The binder covers a patch of a UspA domain-containing protein from Thermoplasmata, made up of one face of a helix, the extended loop leading into it and the end of a neighbouring strand. The helix offers leucines and a phenylalanine among long lysine side chains, while the loop exposes backbone for hydrogen bonding.

Target sequence: MKNIKRIIIPVDNSEVSKEVVEEGVYLAKVLGVNAKIITVNDTHQFISSVVLEDKLKKKTDAFLNDFKKIAEKFGVMIETQLITGKPADEIIKFVREDDLIIMAHHNRTKGLSGSIEKSVSREVVQRAPCSVLVLKSKT

Starting binder, a 66-residue minibinder: EEYIVEFIDKRKDISVEFIAKNVTLIENDDGTLTATFDSEEGPVYVTFRINEPGKRYEIKVKPRER

Computed backbone of the complex, before any changes:
Amino acid sequence: MKNIKRIIIPVDNSEVSKEVVEEGVYLAKVLGVNAKIITVNDTHQFISSVVLEDKLKKKTDAFLNDFKKIAEKFGVMIETQLITGKPADEIIKFVREDDLIIMAHHNRTKGLSGSIEKSVSREVVQRAPCSVLVLKSKT
Amino acid sequence: EEYIVEFIDKRKDISVEFIAKNVTLIENDDGTLTATFDSEEGPVYVTFRINEPGKRYEIKVKPRER
Repeated sequence: MKNIKRIIIPVDNSEVSKEVVEEGVYLAKVLGVNAKIITVNDTHQFISSVVLEDKLKKKTDAFLNDFKKIAEKFGVMIETQLITGKPADEIIKFVREDDLIIMAHHNRTKGLSGSIEKSVSREVVQRAPCSVLVLKSKT
Repeated sequence: EEYIVEFIDKRKDISVEFIAKNVTLIENDDGTLTATFDSEEGPVYVTFRINEPGKRYEIKVKPRER
């Protein structure tokens, strides 16, 4: 078996992310390794006051806490982390060679060409210094 | 008069609501929209892209029923 030391689970507030968390936490339990849930907040898309930023952050913290509770149901204590920046860049910067990334690949119906979210998983697979498991959406 | 203002991030599938007064929405020449209002949590100012296609952000305003 490859000597994986940690499982990294990038998420957003989607049903697909719930599935990814469940699979990632199960695998962490089976392998006897730690897992960490991360989400990347790409805030360069708008300019705003602190009030809106704080309220959005509280919403993000809430869904991360929900994922943490899912992990606890599997008997796994998990840490969560919010990172600011470009999604693929920050995921690549966060991980190490002995990590395993488990992430979602959303099929978006915005035209036939797919969406920008598809490009995040592809870019991570291309650039990560570690193994990446990309799960297809069942919903 | 009070309003319910909802700011939506469609990519992340999250939204937040405010009880607001003095709501102003301005469409700027550069393809952005600026919303300003007074909320119970303090003044709010946001400017975001409304270019088509792929609208990531949306703001909805409706009167508060009291």

All structures and outcomes here are computed, and none has been tested experimentally. Mutations are always in the binder, and each mutant is built on the running best and compared with it.

## Positions 48 and 56

The predicted affinity conferred by phenylalanine 48 to leucine with arginine 56 to glutamine roughly equals that of the starting design. Both original residues only graze the target. Leu48 now packs against target Phe46 and Gln56 hydrogen-bonds to target Gln45, but the binder's Ile14 and Ser15 lose hold of target Lys59. Neither mutation is kept.

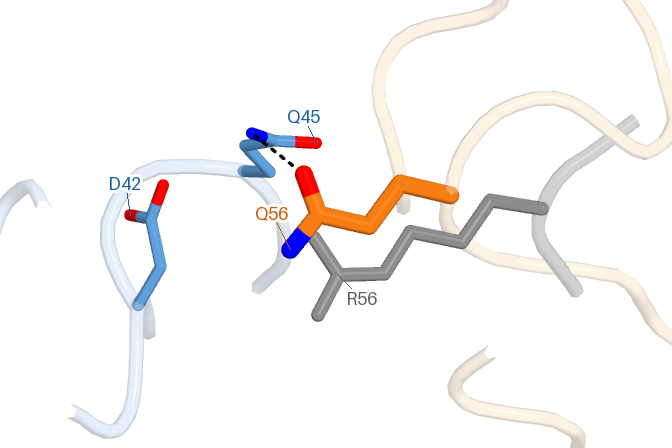
Arginine 56 to glutamine near target Asp42 and Gln45, with the old side chain gray, the new one orange and target residues blue. In every panel, a dashed line is a polar contact in that particular model; the text follows the consensus of the predictions, so the two can differ.

## Positions 11, 13 and 56

For arginine 11 to leucine, aspartate 13 to glycine and arginine 56 to glutamine, the prediction is better binding. Position 11 gives up a salt bridge to target Glu117 and rests lightly near target Pro87, while Gly13 retains the backbone hydrogen bond to target Asn13. Between them, Lys12 gains a main-chain bond to that asparagine and packs on target Phe63. The loop may seat better, though no single mutation can be credited. All three are carried forward.

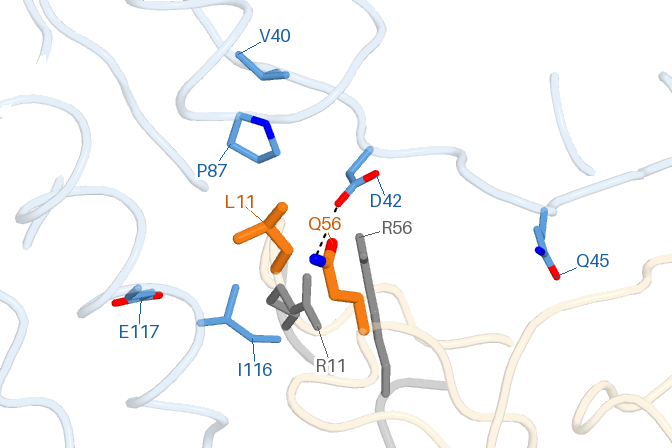
Arginine 11 to leucine and arginine 56 to glutamine, with target Asp42, Gln45, Pro87 and Glu117.

## Positions 45 and 49

Mutating tyrosine 45 to leucine and arginine 49 to proline improves modelled binding over the running best. Leu45 sheds the tyrosine's packing on target Ser48 and Ser49 but preserves the main-chain pairing with Ser49. Pro49 still lies against target Gln45, without the arginine's hydrogen bond. The binder's Leu11 also settles onto target Pro87. The lost side-chain contacts appear dispensable, and both mutations stay.

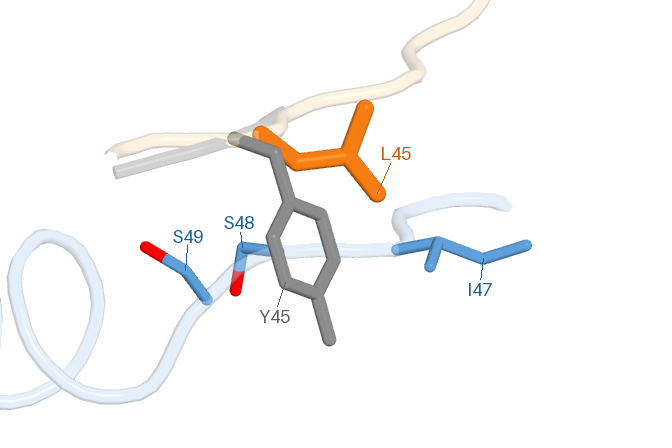
Tyrosine 45 to leucine beside target Ile47, Ser48 and Ser49.

## Positions 14 and 42

With isoleucine 14 to valine and glycine 42 to alanine, predicted binding is sharply down. No reliable complex emerges. Ile14 normally sits against target Asn13, Leu56, Lys59 and Phe63, and valine may be too short to span them. Alanine could equally strain the loop near target Val51. The pair is dropped.

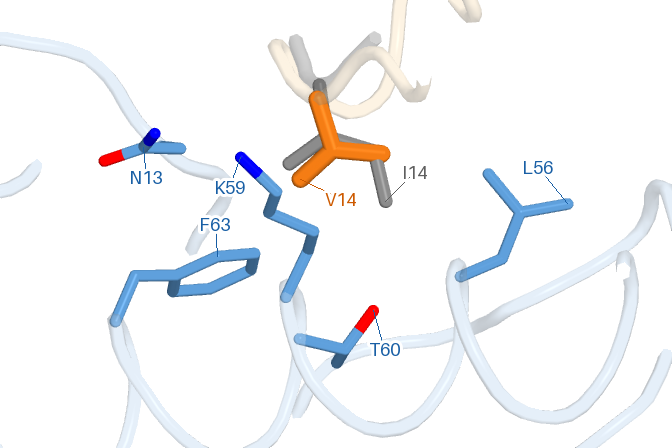
Isoleucine 14 to valine among target Asn13, Leu56, Lys59 and Phe63.

## Positions 14 and 57

Introducing isoleucine 14 to tryptophan and tyrosine 57 to glutamine greatly lowers predicted affinity. Again the binder cannot be placed with confidence. An indole may be too large for the isoleucine's site, and Tyr57, which packs on target Phe46 and bonds to the backbone of target Asp42, disappears at the same time. Neither is retained.

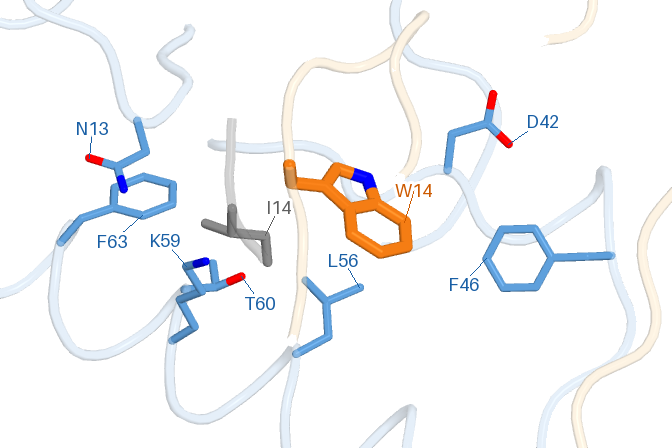
Isoleucine 14 to tryptophan, with target Leu56, Lys59, Thr60 and Phe63.

## Positions 18 and 55

Changing phenylalanine 18 to tyrosine and lysine 55 to methionine badly hurts computed binding. Tyr18 keeps the ring's contacts with target Leu52 and Lys55 and adds Val51, while binder position 55 has no stable contact either way. A hydroxyl may be costly in these greasy surroundings, but the contacts do not explain so large a fall. Both are discarded.

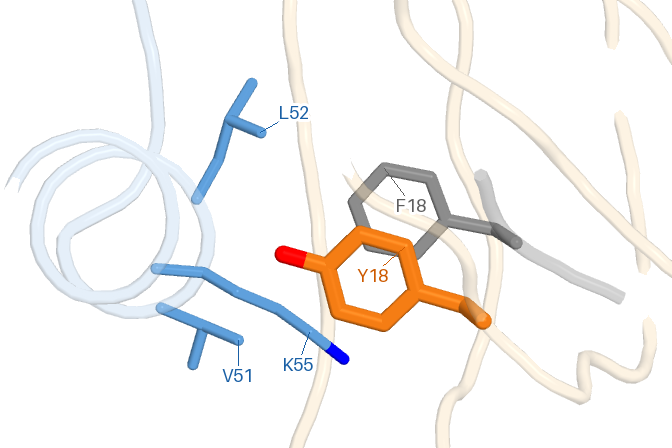
Phenylalanine 18 to tyrosine against target Val51, Leu52 and Lys55.

## Position 46

The predicted affinity conferred by valine 46 to tryptophan falls far below that of the running best. Valine packs on target Phe46 and Leu52, whereas tryptophan leaves Phe46 for Ser48. Farther away, the binder's Leu11 loses target Pro87, suggesting that the bulky ring shifts the whole binder. Valine stays.

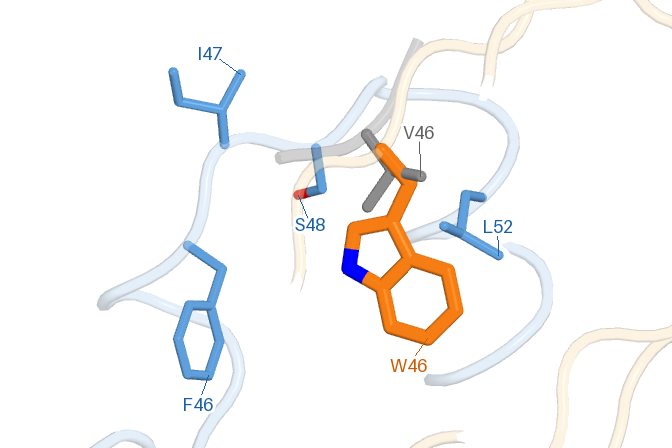
Valine 46 to tryptophan near target Phe46, Ser48 and Leu52.

## Position 46 again

For valine 46 to isoleucine, the prediction is worse binding. Isoleucine holds target Leu52 but loses target Phe46, and the binder's Leu11 again leaves target Pro87. Since a single extra methylene produces a milder version of the tryptophan result, space here is probably tight. The mutation is dropped.

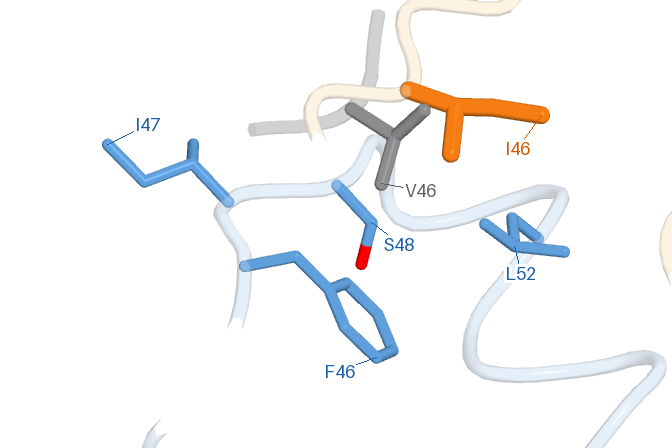
Valine 46 to isoleucine near target Phe46, Ile47 and Leu52.

## Positions 39 and 44

Mutating serine 39 to isoleucine and valine 44 to histidine weakens modelled binding. Position 39 loses a glancing contact with target Val51. His44 keeps the valine's packing there and adds a hydrogen bond to target Ser49, but the salt bridge from the binder's Glu41 to target Lys55 breaks, and binder Val46 and Tyr57 leave target Phe46. The new bond seems poor compensation, and neither mutation is kept.

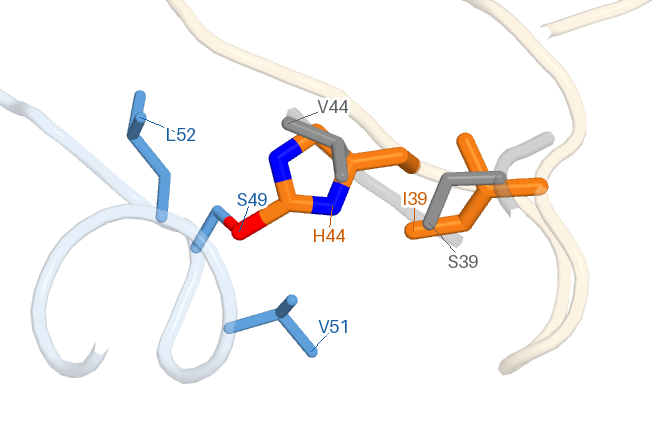
Valine 44 to histidine and serine 39 to isoleucine, with target Ser49, Val51 and Leu52.

## Positions 15, 17 and 42

With serine 15 to glutamine, glutamate 17 to aspartate and glycine 42 to lysine, predicted binding drops steeply. The original residues only brush target Lys59, Lys55 and Val51 respectively, yet the mutant has no trustworthy placement. Both mutants that replace Gly42 behave this way, hinting that the loop needs glycine's flexibility, although neither isolates it. All three are set aside.

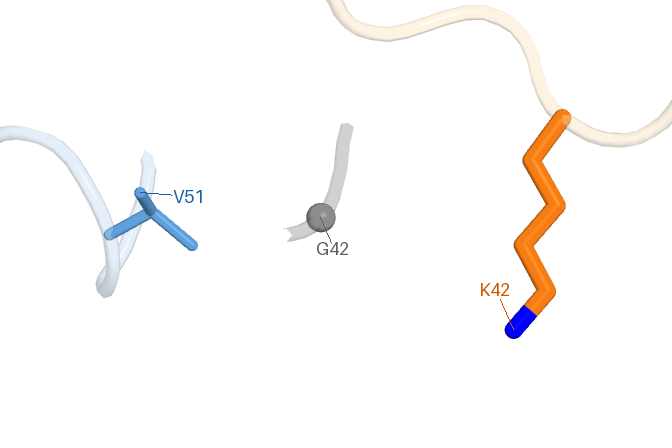
Glycine 42 to lysine near target Val51, with the mutant laid onto the earlier design's pose.

## Position 14

Introducing isoleucine 14 to leucine lowers predicted affinity. Leucine still reaches target Asn13, Lys59 and Phe63 but misses Leu56, and the binder's neighbouring Lys12 slips off target Thr60 and Phe63. The isomers are equal in size, so the preference probably lies in shape, with isoleucine's beta branch also suiting a strand. Ile14 remains.

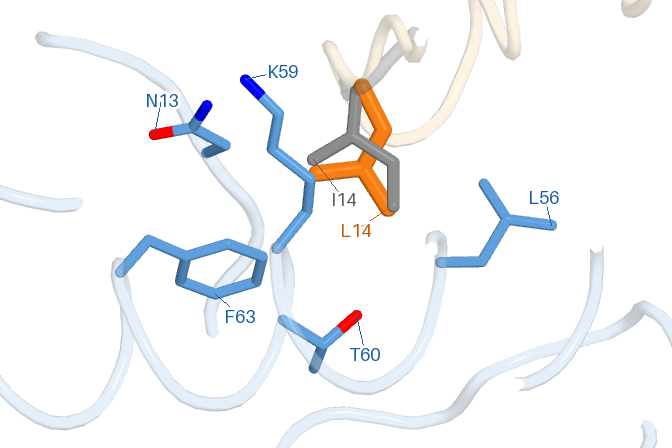
Isoleucine 14 to leucine among target Asn13, Leu56, Lys59 and Phe63.

## Position 12

Changing lysine 12 to isoleucine helps computed binding. Isoleucine preserves the main-chain bond to target Asn13 and the packing on target Thr60 and Phe63, and it packs against target Asn41 where lysine made a hydrogen bond. The binder's Asp9 now bonds to that asparagine, and Leu11 closes onto target Asn41 and Asp42. A compact hydrophobe apparently fills this site better than a flexible, charged chain. This becomes the running best.

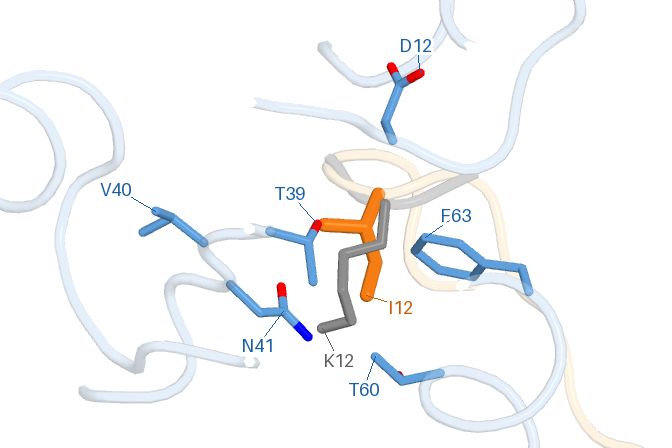
Lysine 12 to isoleucine, with target Asn41, Thr60 and Phe63.

## Positions 48, 58 and 65

The predicted affinity conferred by phenylalanine 48 to leucine, glutamate 58 to threonine and glutamate 65 to lysine about matches that of the running best. Binder positions 58 and 65 make no lasting contact before or after. Leu48 again packs on target Phe46, which the phenylalanine only skims, with no evident benefit. The running best is unchanged.

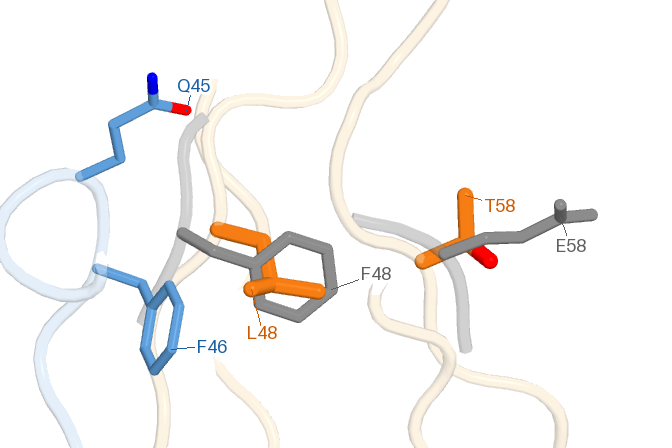
Phenylalanine 48 to leucine and glutamate 58 to threonine, with target Gln45 and Phe46.

## Position 43

For proline 43 to asparagine, the prediction is worse binding. The backbone hydrogen bond to target Ser49 survives, but the binder's Phe18 and Val46 both lose target Leu52. Proline may act indirectly, stiffening the start of its strand so that the hydrophobic residues line up. It is retained.

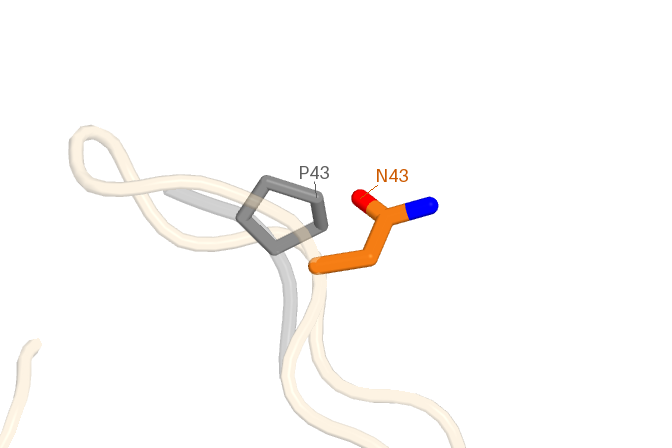
Proline 43 to asparagine, with no target residue close enough to be drawn.

## Positions 13, 55 and 56

Mutating glycine 13 to alanine, lysine 55 to threonine and glutamine 56 to aspartate severely weakens modelled binding. No dependable complex is found. In the running best, Gly13 bonds through its backbone to target Asn13, Lys55 has no regular partner, and Gln56 hydrogen-bonds to target Asn41 and the backbone of target Asp42. Aspartate would put like charges together there, though crowding by alanine is also possible. None is adopted.

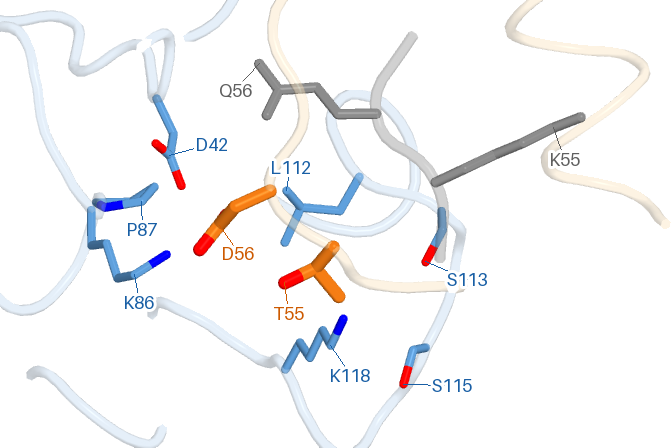
Glutamine 56 to aspartate and lysine 55 to threonine, laid onto the earlier design's pose, with target Asp42, Lys86 and Pro87.

## Positions 9 and 56

With aspartate 9 to arginine and glutamine 56 to methionine, predicted binding is far down. Arg9 keeps a hydrogen bond to target Asn41 and adds contacts with target Asp42 and Leu56. Met56, however, cannot reproduce the glutamine's hydrogen bonds and merely grazes target His44, while the binder's Leu11 loses target Asn41 and Pro87. Disruption of this polar network is a plausible cause. Both mutations are dropped.

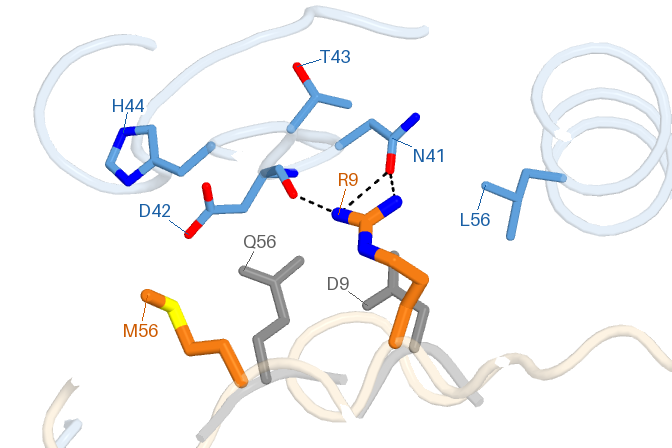
Aspartate 9 to arginine and glutamine 56 to methionine, with target Asn41, Asp42, His44 and Leu56.

## Positions 7, 12 and 16

Introducing phenylalanine 7 to histidine, isoleucine 12 to glutamine and valine 16 to threonine greatly lowers predicted affinity. His7 still meets target Leu52 and Leu56. Gln12 abandons target Thr60 and Phe63 for hydrogen bonds to target Thr39 and Val40, and Thr16 trades target Leu56 for Lys59. Polar groups probably suit this hydrophobic face poorly, but their individual costs cannot be separated. None is carried forward.

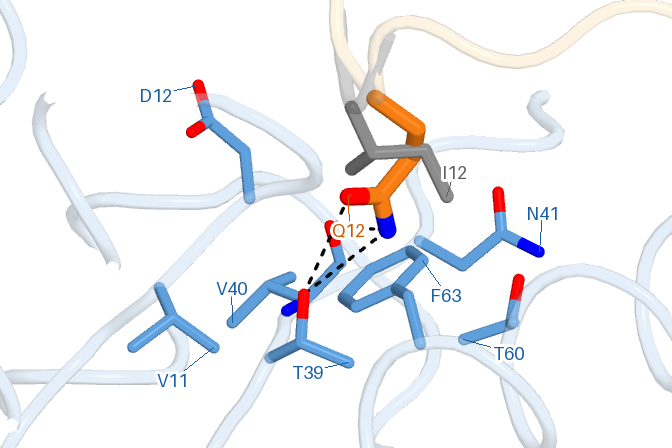
Isoleucine 12 to glutamine, with target Thr39, Val40, Thr60 and Phe63.

## Position 44

Changing valine 44 to phenylalanine hurts computed binding. The ring leaves target Val51 for Ser49 and Leu52. Meanwhile the binder's Phe18 loses that leucine, and Glu17 loses its backbone bond to target Lys55. As with histidine here, a larger side chain seems to disturb existing contacts. Valine stays.

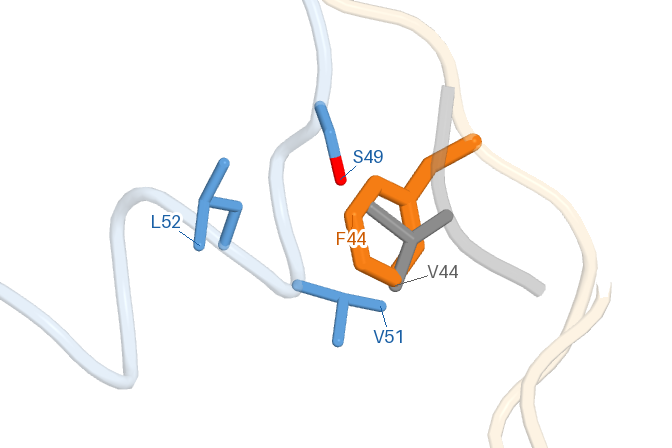
Valine 44 to phenylalanine beside target Ser49, Val51 and Leu52.

## What the target wants

The best design overall carries Leu11, Ile12, Gly13, Leu45, Pro49 and Gln56. It has a confidently modelled interface and is predicted to bind far better than the start.

Final binder: EEYIVEFIDKLIGISVEFIAKNVTLIENDDGTLTATFDSEEGPVLVTFPINEPGKQYEIKVKPRER

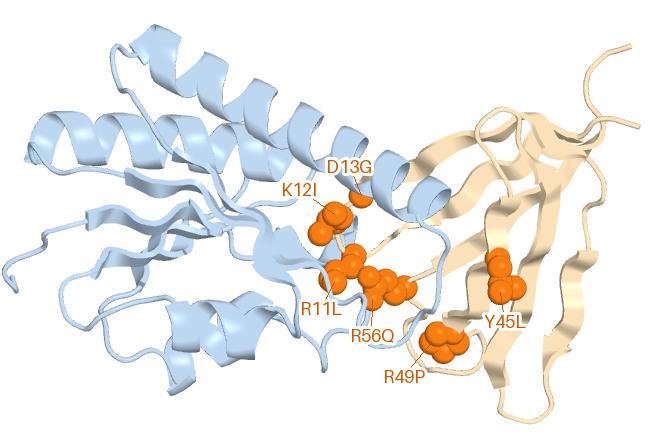
The final complex, with the target pale blue, the binder pale orange and side chains that differ from the start as orange spheres.

The predictions favor closely fitted hydrophobic side chains along the target helix: isoleucines at binder positions 12 and 14 against target Phe63, Phe7, Val16 and Phe18 over the target's Leu52 and Leu56 patch, and small valines at 44 and 46 against target Val51 and Leu52. Single mutations support the choices at 12, 14, 44 and 46, and a rigid proline at 43. The other positions were changed only in combination.

Around this core, the favored design keeps backbone bonds to target Asn13 and Ser49, a salt bridge from Glu41 to target Lys55, and polar Asp9 and Gln56 facing target Asn41 and Asp42. The predictions argue against added bulk at 44 or 46, reshaping Ile14 and putting polar groups on the hydrophobic face, and more tentatively against replacing Gly42 or Gln56.